User: The target is a DUF4296 domain-containing protein from Chitinophagaceae.

Target sequence: MRFLFLSLFFLFSCSGEVPKGVLPPKKMEAVLYDVIRADEWVDFASLQDSTFRKFSKRTALYDSVFRLHSISKDDYRKSMSFYQGRPDLLKEILGSLKAKSDTALKRLNDTTKHL

Starting nanobody, numbered sequentially like the target: DVQLQESGGGLVQAGGSLRLSCAASGSISDLESTGWWRQAPGKEREFVARIDYFGNPTLADSVKGRFTISIDSAENTLALQMNRLKPEDTAVYYCFAKDDDDYWGQGTQVTVSS

Co-folded model of the target and the binder:
Amino acid sequence: MRFLFLSLFFLFSCSGEVPKGVLPPKKMEAVLYDVIRADEWVDFASLQDSTFRKFSKRTALYDSVFRLHSISKDDYRKSMSFYQGRPDLLKEILGSLKAKSDTALKRLNDTTKHL
Amino acid sequence: DVQLQESGGGLVQAGGSLRLSCAASGSISDLESTGWWRQAPGKEREFVARIDYFGNPTLADSVKGRFTISIDSAENTLALQMNRLKPEDTAVYYCFAKDDDDYWGQGTQVTVSS
Repeated sequence: MRFLFLSLFFLFSCSGEVPKGVLPPKKMEAVLYDVIRADEWVDFASLQDSTFRKFSKRTALYDSVFRLHSISKDDYRKSMSFYQGRPDLLKEILGSLKAKSDTALKRLNDTTKHL
Repeated sequence: DVQLQESGGGLVQAGGSLRLSCAASGSISDLESTGWWRQAPGKEREFVARIDYFGNPTLADSVKGRFTISIDSAENTLALQMNRLKPEDTAVYYCFAKDDDDYWGQGTQVTVSS
């Protein structure tokens, strides 16, 4: 009786917070980070060359991000839909992205001396 | 060019439901956005709903809670599920797509009788 109770509780605790077909929070965070950086790269490139204002240039980068993470566009869209319905989880992901972005900017400033 | 073809329009009683579909010649999920606009007789064309490249929907205030927009990537179609229809929803509904240019369907008539 005690061990059956622990098994049932363990199943609910170990499944995580996301349904099947949704990227787990850590994976979603990693994908979002690279999507945001792709947007930043396109925006910067468009200041140098106006042909980068075409949406097809932006989607080419997004497709590369999805391939890098071994996910489909549909995997990303389903996951985003789930997290938009879970503002508690989305807030944690966005907070972690901001901390990563601030750290990445500082690292770029520090590493320029190496090259 | 993106070619768009609407289907699913028709006559429905107030309180009823109707589902519109839009087939696209190119990959619909690769578009910057895709959605629906409508035009009632004697009125300007008005925004109804859209989905962006990442799947984020936006709906007009007048249809929130009643209409749902979705993409079926496998069938390459855009859908508008219209529930609790009202006579004021009577209009020609146009499928809309955007990438570098704007593309419009021919429209499908939706008529809601009281």

Expert: Every structure described here, and every gain, loss or neutral effect, is a computational estimate rather than a measurement.

User: What happens with valine in place of the binder's Tyr53, in CDR2?

Expert: It comes out behind in the prediction. Tyr53 rests against the target's Phe55, Thr59, Tyr62 and Lys73, and its backbone hydrogen-bonds to Arg77. With valine, no reliable binding pose emerges, perhaps because so short a side chain cannot span that surface. The starting design remains the template.

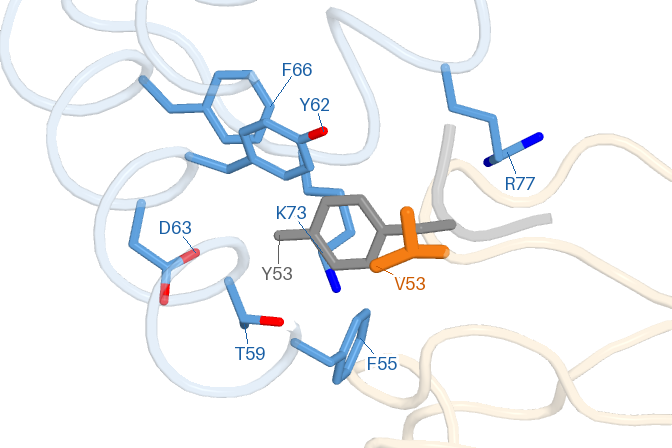
Valine in place of Tyr53 near the target's Phe55, Thr59, Tyr62 and Lys73, with the old side chain gray, the new one orange and target residues blue. Here and below, any dashes link polar atoms that lie close in one sampled model; the text goes by what most predictions agree on, which may be fewer bonds.

User: And leucine in place of Tyr53?

Expert: Predicted binding is weaker, so the template stays. Leucine reaches farther than valine, yet the complex is again uncertain. Hydrophobicity alone seems a poor substitute for tyrosine's flat ring and polar tip.

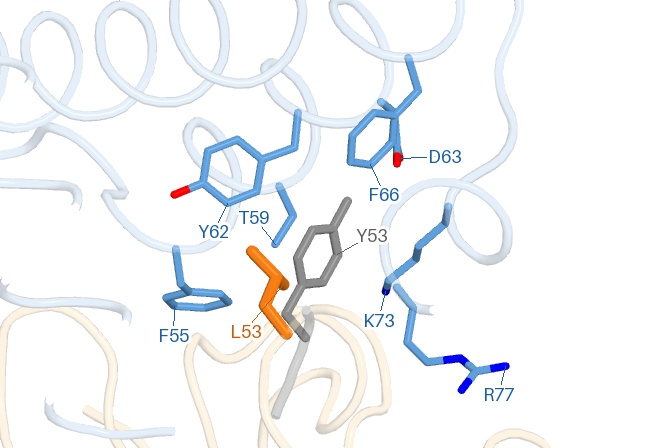
Leucine in place of Tyr53, with the target's Phe55, Thr59, Tyr62 and Lys73.

User: What about serine in place of Asp99, in CDR3?

Expert: The mutation is predicted to be tolerated, with no real change, and is not carried forward. Either residue only grazes the target's Phe55, so the negative charge appears to do little in this pose.

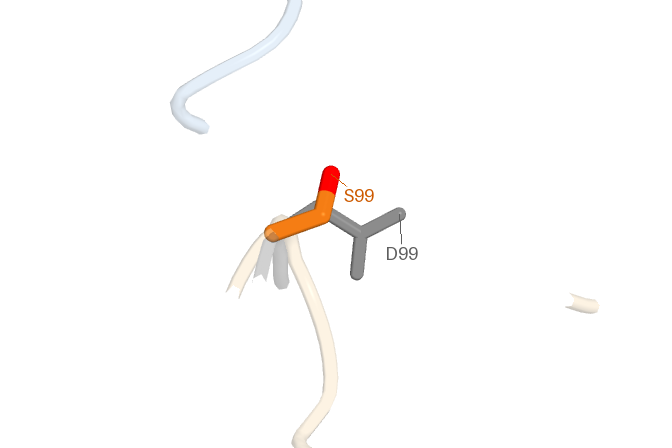
Serine in place of Asp99, with no target residue close enough to draw.

User: How does isoleucine in place of Tyr53 fare?

Expert: It scores below the template and is dropped. The model cannot place this binder with confidence either. Like valine and leucine, isoleucine is branched and nonpolar, and probably fits poorly where the ring meets the target's Thr59 and Tyr62.

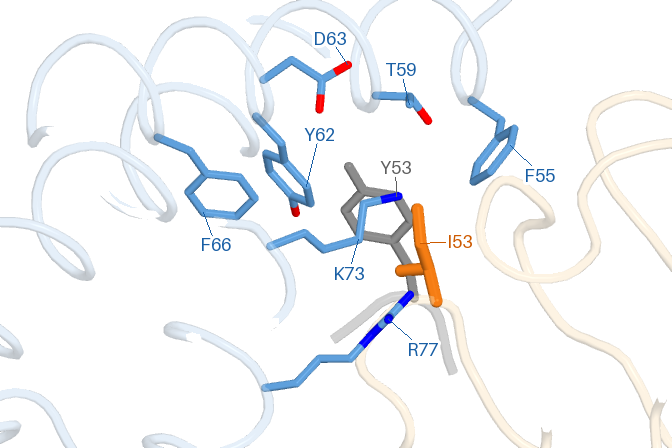
Isoleucine in place of Tyr53, with the target's Phe55, Thr59, Tyr62 and Lys73.

User: Suppose the step is arginine in place of Tyr53?

Expert: That is predicted to be severely damaging, and the template is unchanged. No dependable pose remains. Arginine has the length, but it trades a rigid ring for a flexible chain whose positive charge may be unwelcome beside the target's Lys73.

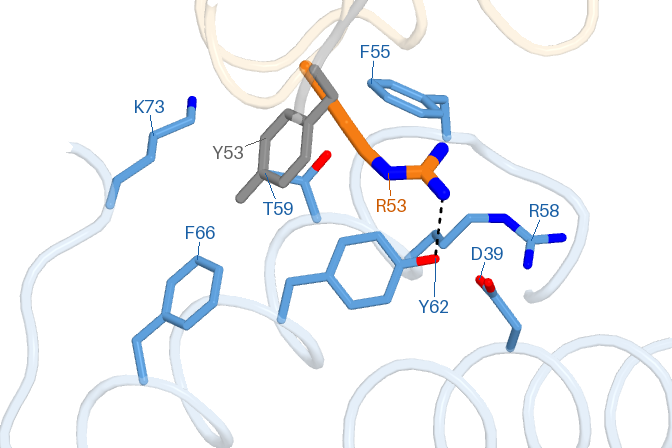
Arginine in place of Tyr53, with the target's Phe55, Arg58, Tyr62 and Lys73.

User: What does glutamine in place of Asp100, in CDR3, do?

Expert: It is predicted to be advantageous and becomes the template. Asp100 lies against the target's Lys54 and hydrogen-bonds to the backbone of Phe55. Gln100, longer and neutral, bonds to the Lys54 backbone instead and leans on Lys57.

The binder also repositions. Its Glu32 and Tyr53 leave the target's Phe55, and its Asp30 loses a salt bridge to Lys73, while Glu32 gains salt bridges to the target's Arg53 and Arg58. The benefit may come from this whole rearrangement.

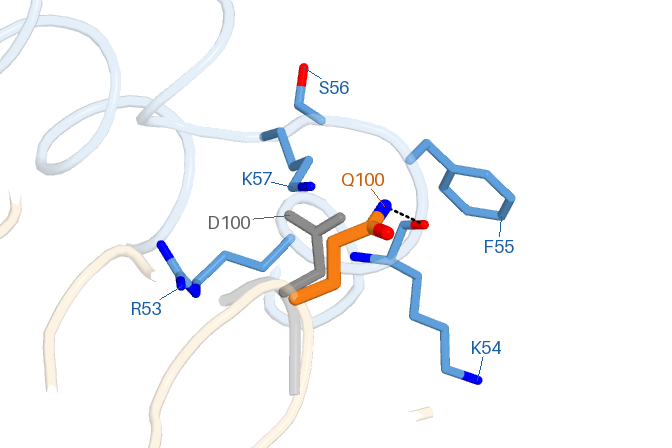
Glutamine in place of Asp100 near the target's Arg53, Lys54, Phe55 and Lys57, with the old binder laid onto the new pose.

User: What about serine in place of Glu32, in CDR1?

Expert: The variant is predicted to bind far more weakly and is set aside. Glu32 pairs with the target's Arg53 and Arg58 and lies along the latter. Serine is short and uncharged, and the pose becomes uncertain, suggesting that this charge pairing helps anchor the binder.

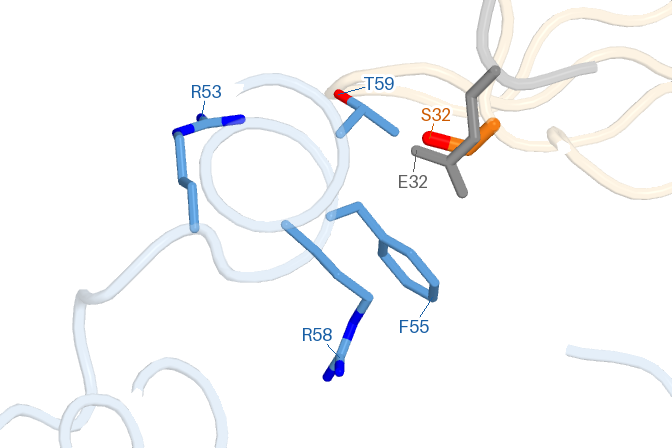
Serine in place of Glu32, with the target's Arg53, Phe55, Arg58 and Thr59.

User: And glycine in place of Asp102, in CDR3?

Expert: Glycine comes out ahead in the prediction, giving a new template. Neither residue keeps a lasting contact with the target, so the effect looks indirect. The binder's Asp101 takes over from Glu32 in the salt bridge to the target's Arg53. Hydrogen bonds from the binder's Asp99 backbone to Arg53, and from Gln100 to the target's Lys54 backbone, disappear. Glycine's flexibility, or less crowding of negative charge, may let the loop settle differently.

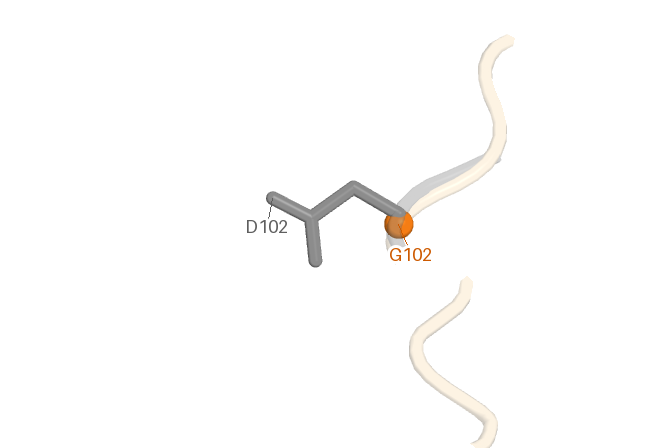
Glycine in place of Asp102, with the old binder laid onto the new pose and no target residue close enough to draw.

User: How does tyrosine in place of Asp99 compare?

Expert: It scores far below the template and is not kept. Asp99 now forms a salt bridge with the target's Lys57. A bulky, neutral ring cannot reproduce that, and no trustworthy pose is found. The earlier tolerance of serine probably reflects a pose without this bridge.

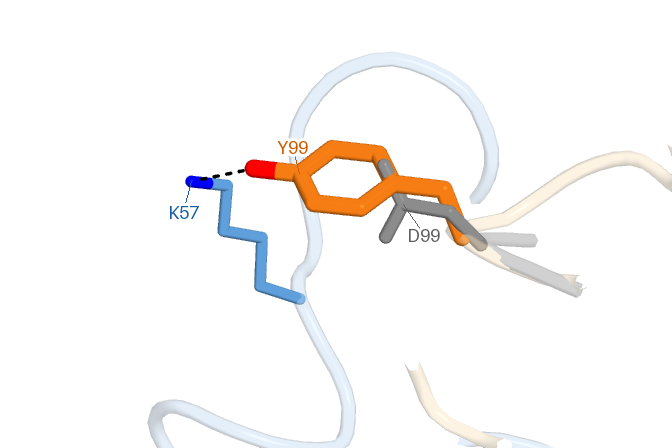
Tyrosine in place of Asp99, beside the target's Lys57.

User: What happens with tyrosine in place of Leu31, in CDR1?

Expert: Predicted binding is weaker, and Leu31 stays. Both side chains merely brush the target's Thr59. Elsewhere, the binder's Gln100 regains its bond to the target's Lys54 backbone, but Asp99 and Asp101 lose their salt bridges to the target's Lys57 and Arg53. Those losses may explain the decline, though the local contacts do not show why they occur.

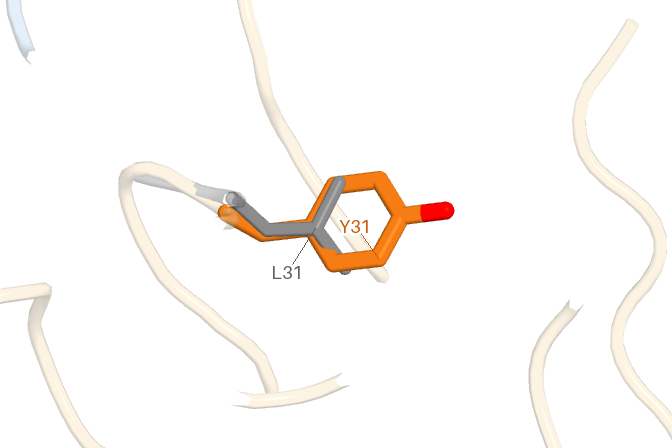
Tyrosine in place of Leu31, with no target residue close enough to draw.

User: What does arginine in place of Tyr53 do on the current template?

Expert: It falls far behind in the prediction and is again discarded. Here Tyr53 sits against the target's Thr59, Tyr62 and Lys73, hydrogen-bonds to Asp63, and bonds to Lys73 through its backbone. Arginine could in principle pair with Asp63, but it yields no convincing pose, so shape probably matters too.

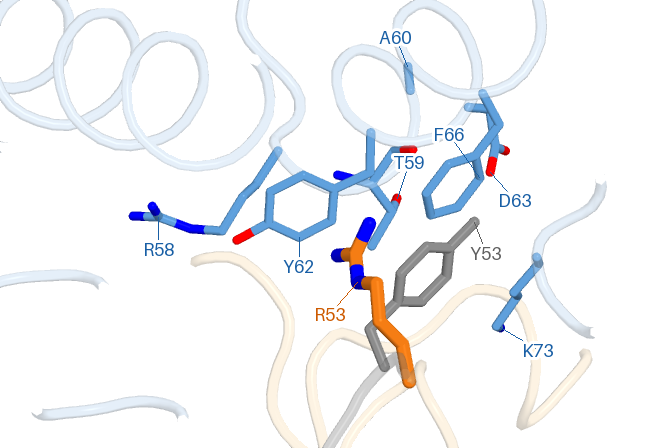
Arginine in place of Tyr53 near the target's Thr59, Tyr62, Asp63 and Lys73, with the variant laid onto the earlier design's pose.

User: And asparagine in place of Asp30, in CDR1?

Expert: It scores about level with the template, which keeps Asp30. Both residues only skim the target's Thr59. The aspartate's salt bridge to Lys73 disappeared when the binder repositioned, so removing the charge presumably costs little.

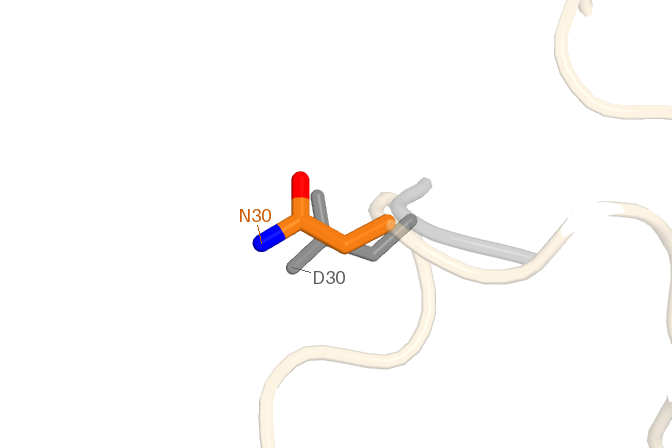
Asparagine in place of Asp30, with no target residue close enough to draw.

User: What about leucine in place of Asn56, in CDR2?

Expert: This variant is predicted to bind much more tightly and becomes the template. Asn56 hydrogen-bonds to the target's Gln84 in the starting design, but by this step it has only glancing contact with Gln84 and Met80. Leucine nestles against Arg77, Met80 and Ser81 on a target helix. The methionine and the hydrocarbon stem of the arginine likely suit a nonpolar side chain better than an amide.

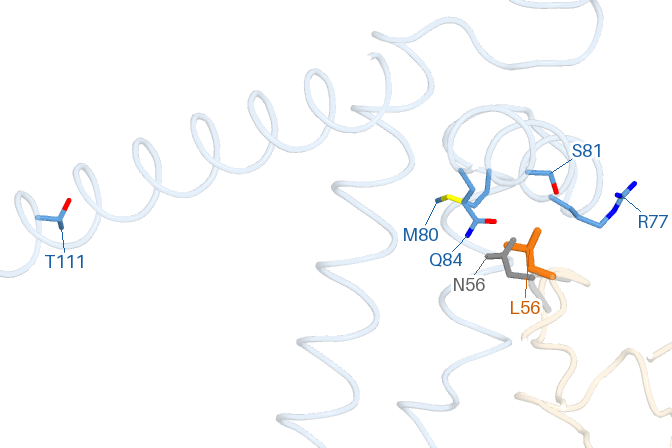
Leucine in place of Asn56, with the target's Arg77, Met80, Ser81 and Gln84.

User: And proline in place of Leu56?

Expert: Proline is predicted to be highly damaging, so leucine stays. It loses the target's Met80 and hardly reaches Arg77 and Ser81. The binder also moves: Glu32 and Tyr53 return to the target's Phe55 and Asp30 bonds to Thr59, while Glu32 leaves Arg58 and Ser29 loses its backbone bond to Lys73. Proline probably lacks the reach, and may also strain the loop.

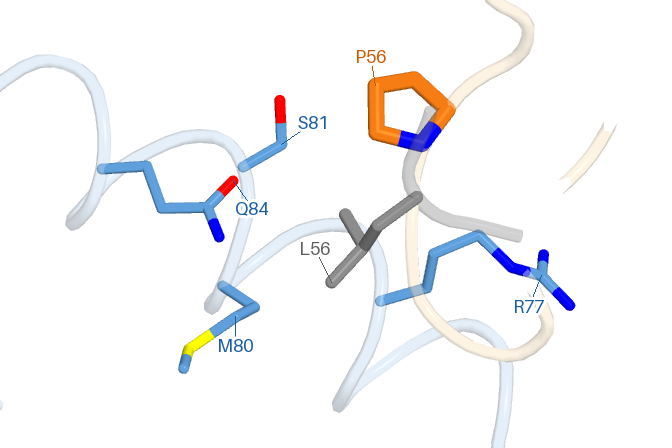
Proline in place of Leu56, with the target's Arg77, Met80, Ser81 and Gln84.

User: How does phenylalanine in place of Ser29, in CDR1, fare?

Expert: Predicted binding is much weaker, and the template holds. The backbone hydrogen bond to the target's Lys73 survives, but the binder's Glu32 loses Arg58 and its Tyr53 loses the bond to Asp63. Both now touch the target's Phe55, and Gln100 touches its Lys54. The added bulk may nudge the binder out of its better arrangement.

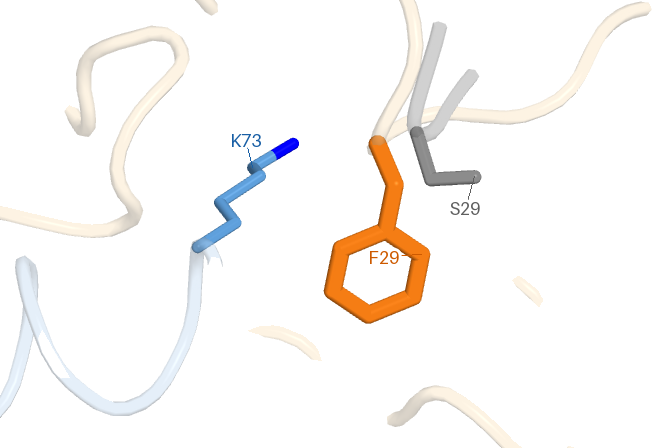
Phenylalanine in place of Ser29, beside the target's Lys73.

User: What about phenylalanine in place of Tyr53?

Expert: It scores far below the template, and tyrosine is retained. The ring still meets the target's Thr59, Tyr62 and Lys73, and the backbone bond to Lys73 persists. Only the contact with Asp63, including its hydrogen bond, is lost. Since these residues differ by just a hydroxyl, that bond appears to matter greatly.

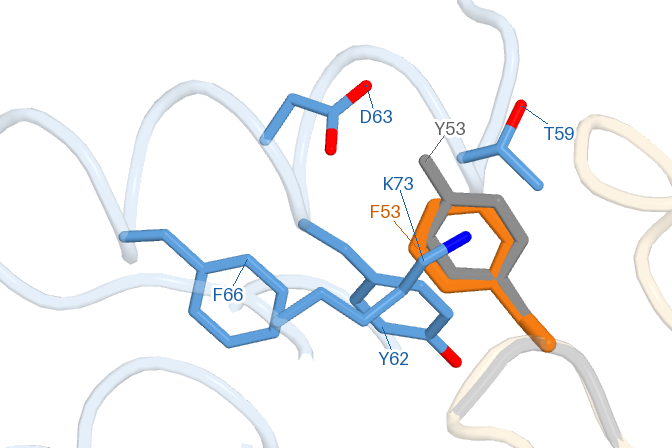
Phenylalanine in place of Tyr53, with the target's Thr59, Tyr62, Asp63 and Lys73.

User: And lysine in place of the binder's Phe54, in CDR2?

Expert: The variant is predicted to bind far more weakly and is dropped. Phe54 sits among the target's aromatic Tyr62, Phe66 and Tyr76. With lysine the binder has no well-defined placement, plausibly because it loses the ring contacts and brings a charge into a largely nonpolar patch.

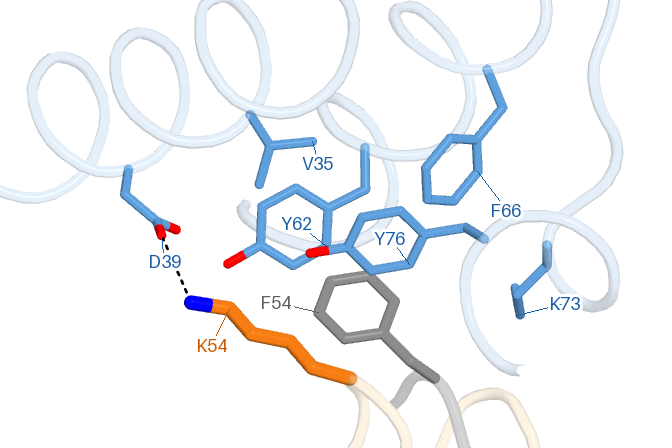
Lysine in place of Phe54, with the target's Val35, Tyr62, Phe66 and Tyr76.

User: What does glutamine in place of Asp99 do?

Expert: It comes out far behind in the prediction, so Asp99 stays. Glutamine rests on the target's Phe55 instead of forming a salt bridge with Lys57. The binder's Gln100 also loses a hydrogen bond to the backbone of the target's Arg53, and Asp101 loses its salt bridge to that arginine. In this pose, Asp99's charge seems to steady its neighbors as well.

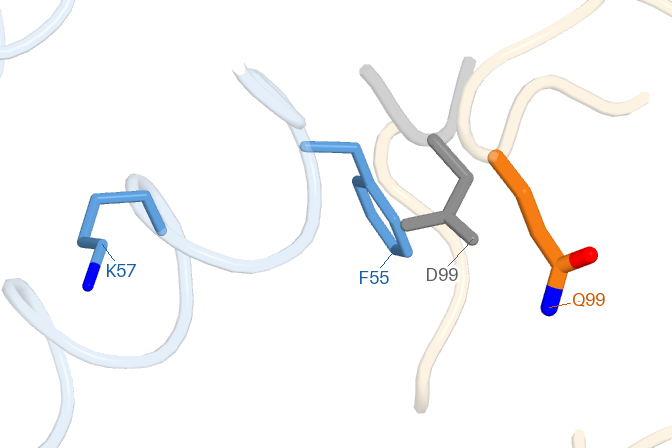
Glutamine in place of Asp99, with the target's Phe55 and Lys57.

User: What happens with aspartate in place of Gln100?

Expert: Restoring the original residue is predicted to be very damaging, and Gln100 stays. The bond to the target's Arg53 backbone gives way to the original contacts with its Lys54 and Phe55. The binder slides toward its starting pose: Asp30 pairs with the target's Lys73 again, while Glu32 and Tyr53 return to Phe55 and lose Arg58 and Asp63, respectively. Position 100 thus appears to help choose the pose.

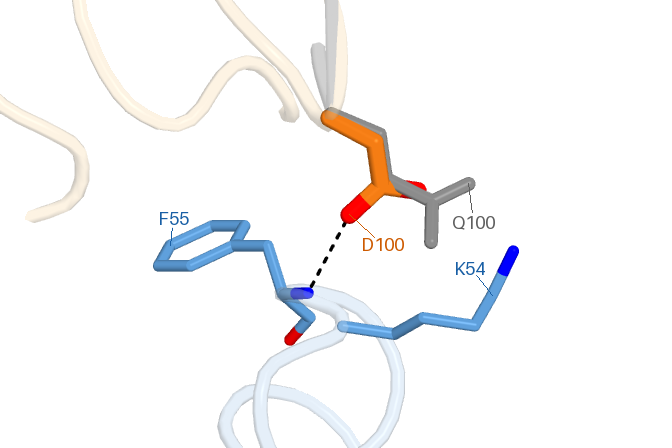
Aspartate in place of Gln100 near the target's Lys54 and Phe55, with the old binder laid onto the new pose.

User: Which design is best overall?

Expert: The one with leucine in place of Asn56, glutamine in place of Asp100 and glycine in place of Asp102. It is predicted to bind much more tightly than the starting design, with a confidently modelled interface.

Final sequence: DVQLQESGGGLVQAGGSLRLSCAASGSISDLESTGWWRQAPGKEREFVARIDYFGLPTLADSVKGRFTISIDSAENTLALQMNRLKPEDTAVYYCFAKDQDGYWGQGTQVTVSS

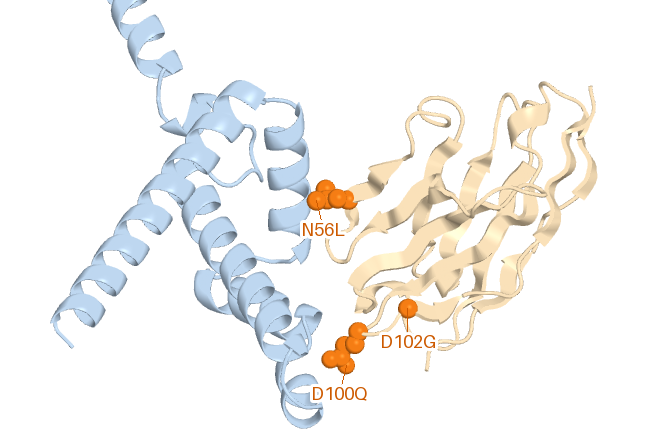
The whole final complex, with the target pale blue, the binder pale orange and the side chains that differ from the start as orange spheres.

User: So what does this target want from a binder?

Expert: The predictions favor a CDR2 fitted to the target's helices. That means tyrosine at binder position 53, with its ring against Thr59, Tyr62 and Lys73 and its hydroxyl at Asp63; phenylalanine at 54 among Tyr62, Phe66 and Tyr76; and a nonpolar side chain with leucine's reach at 56, against Arg77, Met80 and Ser81.

They also favor acidic residues facing the target's positive charges: the binder's Glu32 at Arg58, Asp99 at Lys57 and Asp101 at Arg53. Negative charge does not help everywhere, since glutamine at 100 and glycine at 102 both score above aspartate, and asparagine serves about equally at 30.

The predictions disfavor every replacement tried for the binder's Tyr53, lysine at 54, proline at 56, aromatic bulk at 29 or 31, and loss of the charge at 32 or 99 once their salt bridges form. New contacts with the target's Phe55 are a warning sign, as they repeatedly accompany lost salt bridges and weaker predicted binding.